The target is the META domain-containing protein from Fusobacterium.

Target sequence: MKKTAILLGMVFFMFGCSSLKSNSGEMKKEESISSLYSKEYTLENSDITINFEKDRLYGFSGVNRYMGNYTVDKDNIKIENLGSTMMLGESQKMEEETKYLKDLSEVNKFIIEGNKLILTDGKVTLKFQNLAER

Starting minibinder: EKIKEVFPMYYEGVLGYTYKYKDYYFKVLQNPDPDKDSSGYYYIAYVMDKKGKIKTFEDYSEENVLDKVEKYLLKLVKEENQ

This is the structural model for those sequences.
Amino acid sequence: MKKTAILLGMVFFMFGCSSLKSNSGEMKKEESISSLYSKEYTLENSDITINFEKDRLYGFSGVNRYMGNYTVDKDNIKIENLGSTMMLGESQKMEEETKYLKDLSEVNKFIIEGNKLILTDGKVTLKFQNLAER
Amino acid sequence: EKIKEVFPMYYEGVLGYTYKYKDYYFKVLQNPDPDKDSSGYYYIAYVMDKKGKIKTFEDYSEENVLDKVEKYLLKLVKEENQ
């Protein structure tokens, strides 16, 4: 059993600094909402968009331009005061817009992963991508 | 099938409602009554046909506005089925 003990010792020493790194699938770094500023995010498989500024958001919801306010605490988000222009469009686009705005009003968490943004309430998930940053 | 309210939000700063009837979506705005002695509202519905033409319906009663819209949409649906 001397060889096994020596091998464990060598692995421990070689991993003294770097095994702490490789032992992590990296600690998930909290991403700040401010990393979204000045970037347009597009909902997957759609032309719906969302843009963030300090304390407000806006975008295209399929037929209309929309806007709202938000607050953040850690990975929690609350979207409030949603408003939009009042154009009418084709039935399929109206259905898409109506569902999106309803789902958006109900999300309570955000996740940022590179050029991707996820808004969710545990049941509904809205996945966005910043297409300008391929 | 009956007219169904989907959800409220602000449309150009006025509280309003999106409704669905069959394949039609329309909006009803709840405006403050222009006769300032009333605590009520004045309702305007905006309804688009499949050619993109918008028609409006107005009343002091939301129920009456929805009845007007339903009659109009039933007419449109009947014409589509001919």
């Amino acid at each position: 059993m001397k060889k096994t003990a020596i091998l464990l010792g060598m692995v421990f020493f070689m991993f003294g600094c770097s095994s702490l790194k490789s032992n992590s699938g990296e600690m998930k770094k909290e991403e700040s909402i401010s990393s979204l500023y000045s970037k347009e995010y597009t909902l997957e498989n759609s032309d719906i968009t969302i843009n963030f500024e300090k304390d407000r958001l806006y975008g295209f919801s399929g037929v209309n331009r929309y806007m709202g306010n938000y607050t953040v605490d850690k990975d929690n988000i609350k979207i409030e005061n949603l408003g939009s222009t009042m154009m009418l469009g084709e039935s399929q686009k109206m259905e898409e817009e109506t569902k999106y705005l309803k789902d958006l009003s109900e999300v309570n968490k955000f996740i940022i992963e590179g050029n991707k943004l996820i808004l969710t309430d545990g049941k509904v998930t809205l996945k966005f991508q910043n297409l300008a940053e391929r | 099938e009956k007219i169904k309210e989907v959800f409220p939000m602000y449309y150009e700063g006025v509280l309003g409602y999106t409704y669905k009837y069959k394949d039609y979506y329309f909006k009803v705005l709840q405006n403050p009554d222009p006769d300032k002695d009333s605590s009520g509202y004045y309702y305007i519905a905006y309804v688009m046909d499949k050619k993109g033409k918008i028609k409006t319906f107005e009343d002091y009663s939301e129920e009456n506005v929805l009845d007007k819209v339903e009659k109009y949409l039933l007419k449109l649906v009947k014409e589509e089925n001919q």

All structures and binding effects described here were predicted by computer, and none was measured.

## Mutant 1

Carrying Y10W, E12I and M48H, the binder was predicted to bind more weakly than the template, at this point the starting design. It could not be placed reliably on the target. In the template, binder Tyr10 and Glu12 formed backbone hydrogen bonds with the target's Leu82–Ser84 loop segment, while binder Met48 lay against target Leu88 and Gly89. A polar histidine may have suited that leucine poorly.

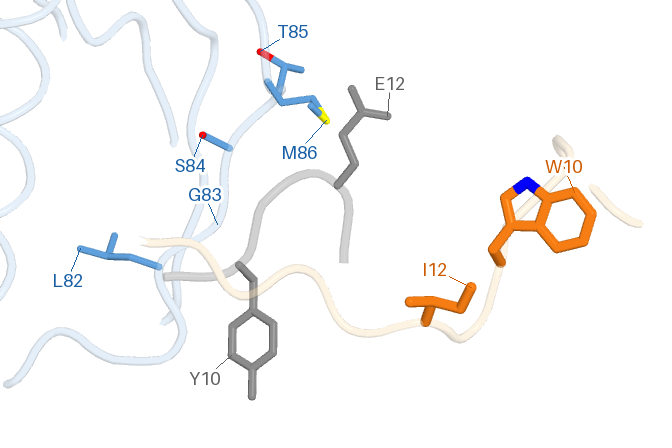
E12I and Y10W overlaid on the template's pose near target Leu82 to Met86, with old side chains gray, new ones orange and target residues blue. Here and below, any dashes link polar atoms that lie close in one sampled model; the description keeps to bonds found in a majority of the models.

## Mutant 2

Once F7N, E12S and Y25H were in the sequence, predicted affinity was lower. Binder Phe7 had covered Thr98, Leu101 and Lys102 on a target helix, and Tyr25 had covered Met94, Glu95 and Thr98. Smaller, more polar replacements probably buried less of this helix, though no dependable complex emerged to show it.

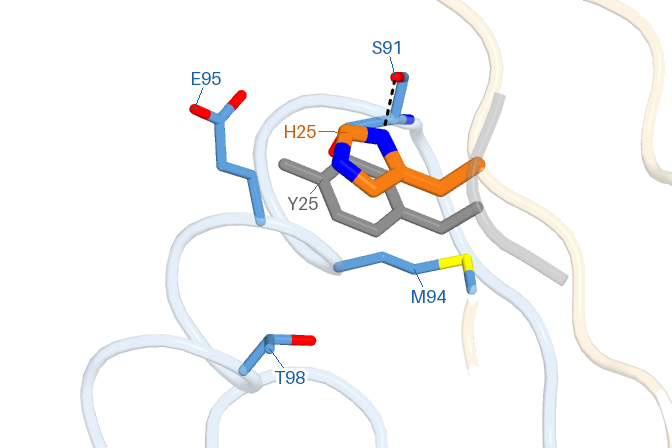
Y25H beside target Ser91, Met94, Glu95 and Thr98.

## Mutant 3

Judged against the template, the M9S/Y25R mutant had a looser predicted hold. Its position on the target was uncertain. Met9, on the binder's first strand, had reached both the target loop (Leu82, Gly83, Ser84) and helix (Leu101). Serine is probably too short to span them, and arginine lacks the flat ring of Tyr25.

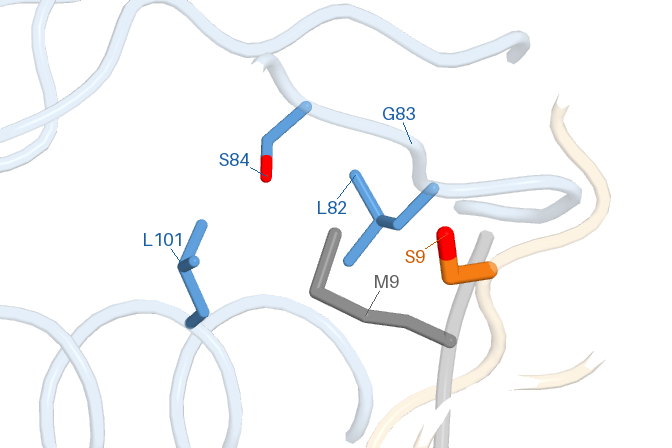
M9S overlaid on the template's pose, with target Leu82, Gly83, Ser84 and Leu101.

## Mutant 4

With F7M, K27L and V47L in the binder, predicted binding worsened, and the model settled on no clear arrangement. Besides changing the helix contact at Phe7, this removed binder Lys27 from target Met86 and Leu88, while Val47 had only grazed Leu88. Lysine's long carbon chain can make hydrophobic contacts, which branched leucine may not have reproduced.

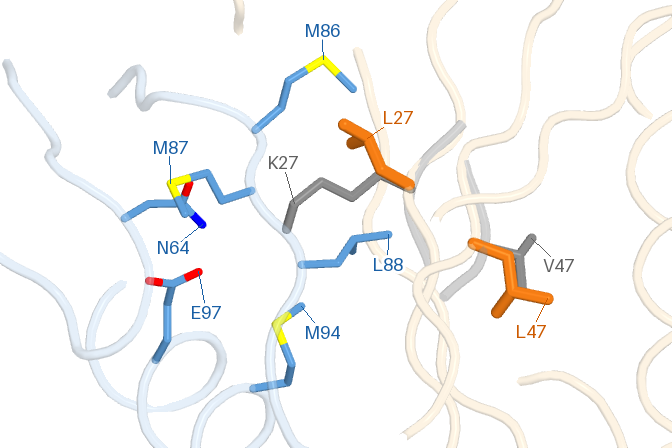
K27L and V47L overlaid on the template's pose, near target Met86, Met87 and Leu88.

## Mutant 5

Carrying D23L, L29V and V47A, the binder was expected to be weaker than the template. No trustworthy complex was obtained. Asp23, in a binder loop, had hydrogen-bonded through its backbone to target Ser91, and Leu29 had rested against target Met86. Valine may have fallen short of that methionine, and leucine at 23 may have changed the loop's shape.

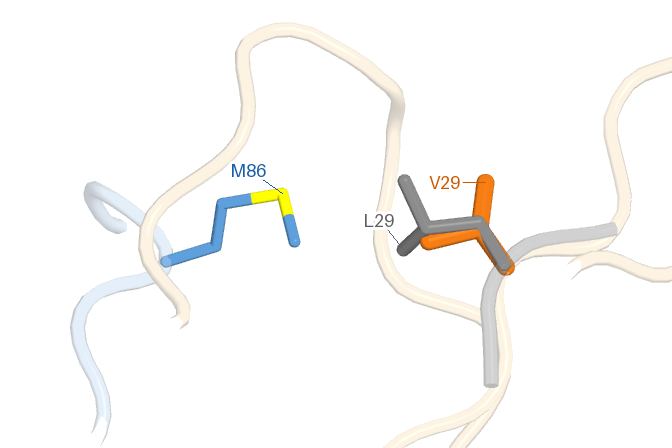
L29V overlaid on the template's pose beside target Met86.

## Mutant 6

Once T18S, Y25N and V47D were introduced, computed affinity fell and the binding mode was unresolved. Binder Thr18 and Val47 had been marginal contacts, whereas Tyr25 had lain across the target helix. Losing that ring was a plausible cause, as was placing aspartate, a poor strand former, in the binder's fourth strand.

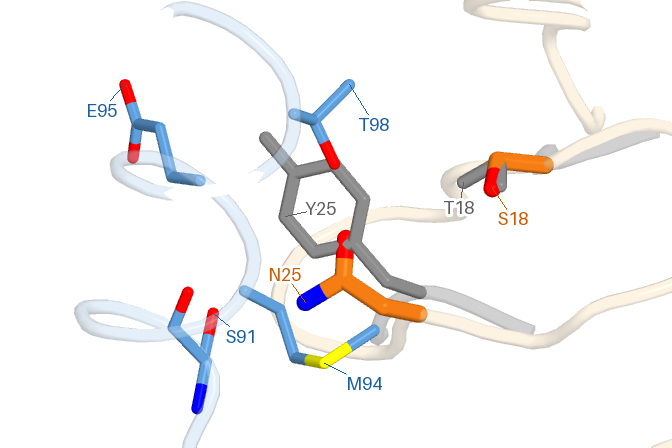
Y25N and T18S overlaid on the template's pose, with target Ser91, Met94, Glu95 and Thr98.

## Mutant 7

Compared with the template, the M9L/E12Q/T18P mutant was modelled as holding more loosely, without a reliable placement. Leucine shortened the reach of binder Met9, and glutamine removed the charge of Glu12 beside target Thr85 and Met86. Proline lacks a backbone NH and may have disrupted the binder's second strand.

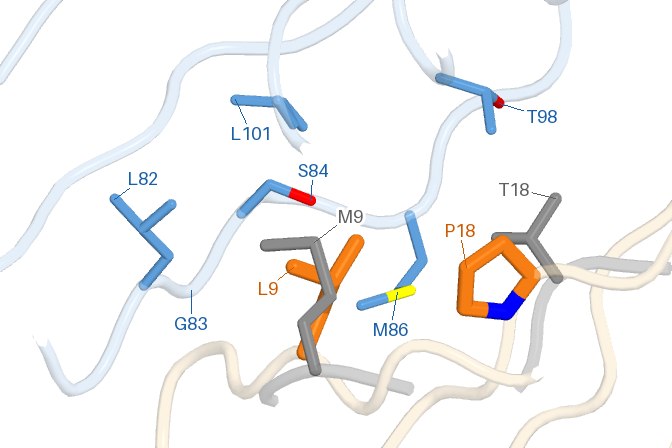
M9L and T18P with target Leu82, Gly83, Ser84, Met86, Thr98 and Leu101.

## Mutant 8

With L15K, G16M and Y46K in the binder, predicted binding improved greatly, and this mutant became the template. Binder Gly16 had made no consistent contact, but Met16 reached target Met86. Lys46 kept the Met86 contact that tyrosine had made, while position 15 had no lasting contact before or after. Elsewhere, binder Tyr11 gained target Thr85 and Tyr25 gained Ser91, as Glu12 lost its contacts and its backbone bond to Ser84.

Fuller enclosure of the hydrophobic Met86 was a likely explanation, but the three substitutions were not tested separately.

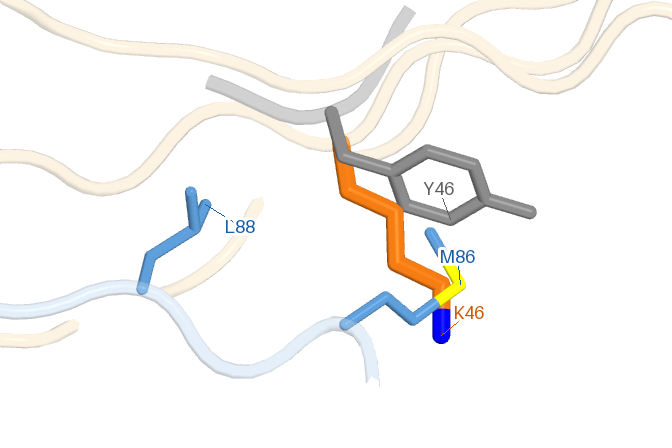
Y46K beside target Met86 and Leu88.

## Mutant 9

Carrying V6E and Y25I, the binder was probably weaker than the new template, by prediction. Glu6 lost the faint touch that binder Val6 had made with target Lys102. Ile25 retained target Met94 and Glu95 but not Ser91, suggesting that it covered less helix than tyrosine. A new salt bridge from binder Lys20 to target Glu95 evidently did not compensate.

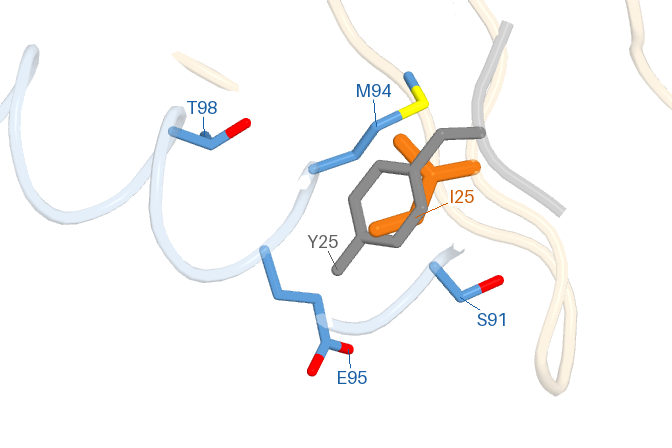
Y25I with target Ser91, Met94, Glu95 and Thr98.

## Mutant 10

Once Y11I and D23S were in place, predicted affinity was much lower and the complex poorly defined. Binder Tyr11 had lain against target Thr85 and Met86, a stretch that compact isoleucine may have been unable to cover. Serine could in principle keep the backbone bond from Asp23 to target Ser91, so any harm there was presumably indirect.

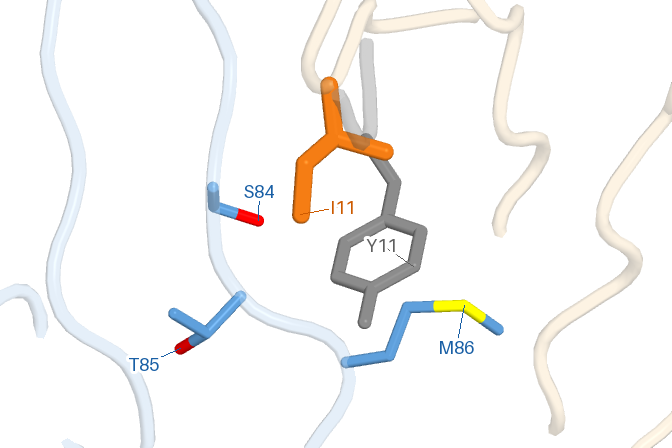
Y11I with target Ser84, Thr85 and Met86.

## Mutant 11

Judged against the template, the M9T/Y10F/L29Q mutant had a far looser predicted hold. The model could not position it with confidence. Threonine shortened the side chain between target Leu82 and Leu101, and glutamine put a polar amide where binder Leu29 had met target Met86. Both plausibly cost hydrophobic contact, while the effect of removing Tyr10's hydroxyl could not be separated.

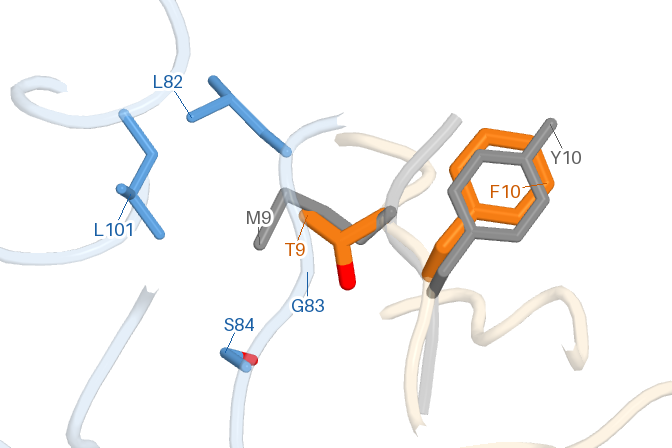
M9T and Y10F overlaid on the template's pose, with target Leu82, Gly83, Ser84 and Leu101.

## Mutant 12

With M9L and Y25H in the binder, predicted binding worsened sharply. Binder Leu9 kept target Leu82 and Leu101 but lost Gly83. His25 kept its neighbours Ser91, Met94 and Glu95 and added a hydrogen bond to Ser91, and the salt bridge from binder Lys20 to target Glu95 reappeared. These modest changes did not explain so large a drop, but they showed that extra polar bonds need not improve a design.

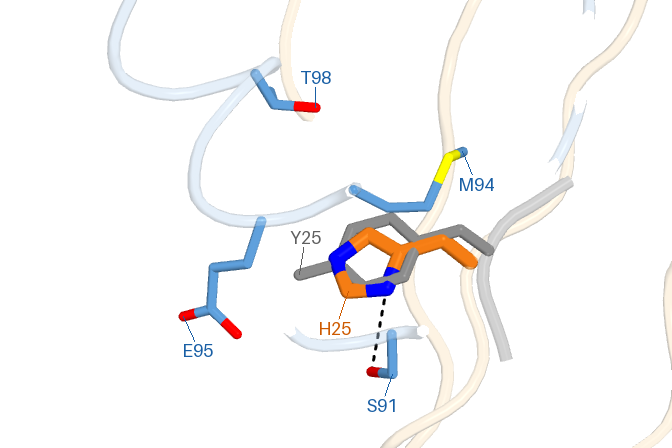
Y25H with target Ser91, Met94, Glu95 and Thr98.

## Mutant 13

Carrying Y11V and F26Y, the binder was expected to be much weaker than the template. Where binder Tyr11 had sat firmly against target Thr85 and Met86, valine only brushed Ser84 and Met86. Position 26 grazed target Leu88 with either ring. Together with mutant 10, this suggested that position 11 needed a large side chain.

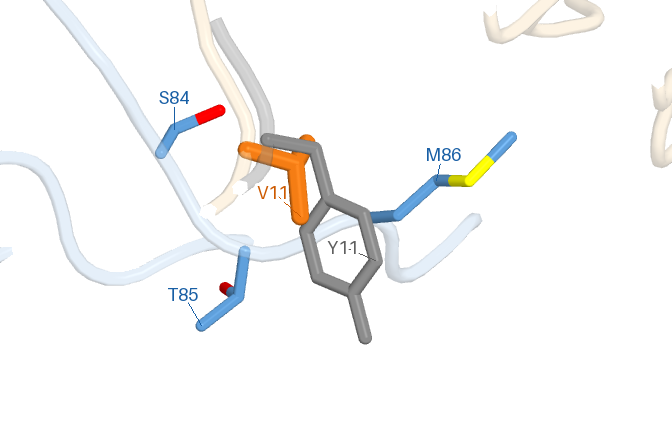
Y11V with target Ser84, Thr85 and Met86.

## Mutant 14

Once E5K, Y10L and Y25D were introduced, computed affinity dropped steeply, and no convincing complex formed in the model. Binder Glu5 had contacted target Thr98, and Tyr10 had paired its backbone with the target loop. Aspartate at 25 both removed a ring and put a negative charge near target Glu95, which it may have repelled.

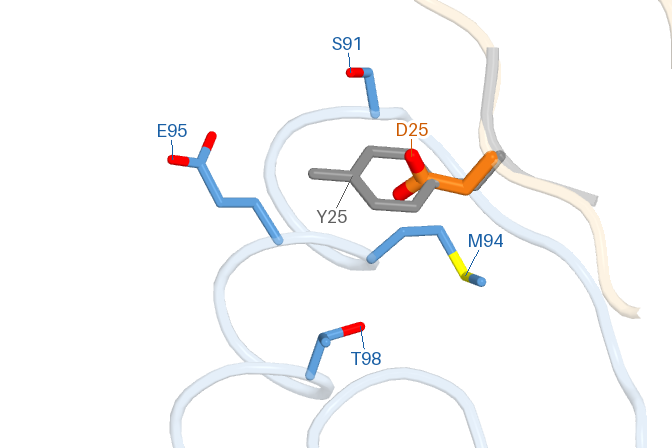
Y25D overlaid on the template's pose, with target Ser91, Met94, Glu95 and Thr98.

## Mutant 15

Compared with the template, the E5K/F7L mutant had a firmer predicted hold, and it became the template in turn. Binder Lys5 gave up the contact that glutamate had made with target Thr98. Leu7 picked up Thr98 while keeping Leu101 and Lys102, which Phe7 had touched. Leucine's branched shape may have fitted this helix better than the ring, although E5K could also have contributed. The earlier losses with F7M and E5K had both involved other substitutions.

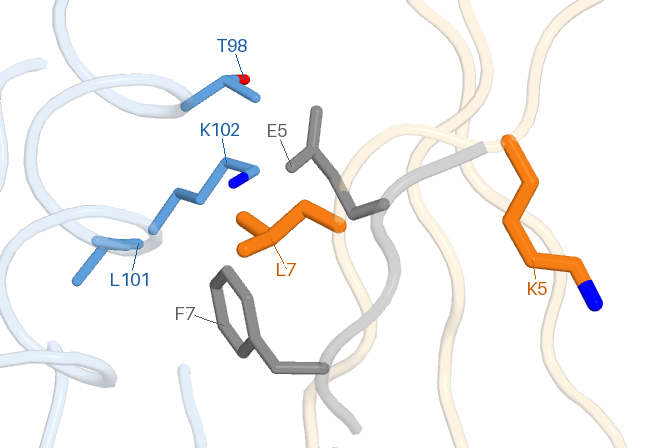
F7L and E5K, with the old binder overlaid on the new pose, beside target Thr98, Leu101 and Lys102.

## Mutant 16

With Y10L, K27D and Y42Q in the binder, predicted binding worsened greatly and the placement became unreliable. In this template, binder Tyr10 lay against target Asn81 and Leu82 in addition to making its backbone bonds, so leucine may have sacrificed useful surface. Short, charged aspartate probably could not replace Lys27 against target Met86 and Leu88. Binder Tyr42 had made no consistent contact.

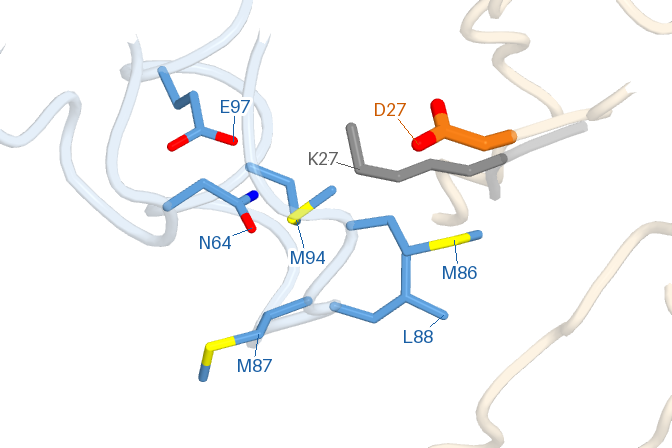
K27D overlaid on the template's pose, near target Met86, Met87 and Leu88.

## Mutant 17

Carrying D23R, K46M and M48F, the binder was predicted to be far weaker than the template, with no dependable binding mode. The substitutions altered the binder's contacts with target Ser91, Met86 and the Leu88–Gly89 pair, respectively. A rigid ring at 48 may have fitted the loop less well than flexible methionine, as with M48H, but the cause remained unresolved.

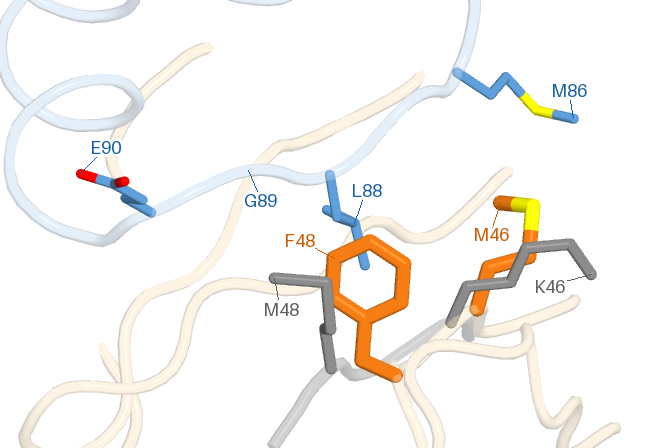
M48F and K46M with target Met86, Leu88, Gly89 and Glu90.

## What the predictions favor

The best design was mutant 15, which combined E5K and F7L with L15K, G16M and Y46K. It was predicted to bind far better than the starting design, through a confidently modelled interface.

Final sequence: EKIKKVLPMYYEGVKMYTYKYKDYYFKVLQNPDPDKDSSGYYYIAKVMDKKGKIKTFEDYSEENVLDKVEKYLLKLVKEENQ

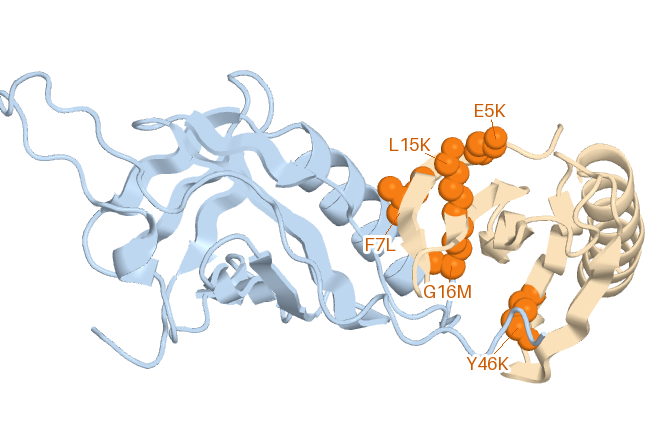
The whole final complex, with the target pale blue, the binder pale orange and side chains that differ from the start as orange spheres.

The predictions favored a binder that pairs a strand with the target's loop and covers both that loop and the neighbouring helix with carbon-rich side chains. Binder Tyr10 supplied the backbone pairing with target Leu82 and Ser84, and long, flexible Met9 linked the loop to Leu101. Target Met86 was surrounded by the ring of binder Tyr11, hydrophobic Met16 and Leu29, and the long chains of Lys27 and Lys46. Binder Lys27 and Met48 covered target Leu88. Along the helix, the favored arrangement placed aliphatic Val6 and Leu7 at target Thr98, with Leu7 extending to Leu101 and Lys102, aromatic Tyr25 over Met94 and Glu95, and the backbone of Asp23 at Ser91.

Every mutant changed several residues, so preferences at single positions remain inferences. With that caution, the predictions argued against shortening binder positions 9, 11, 27 or 29, replacing Tyr10, Asp23 or Tyr25, putting a ring at 48, or giving up side-chain coverage of the target in exchange for an added hydrogen bond or salt bridge.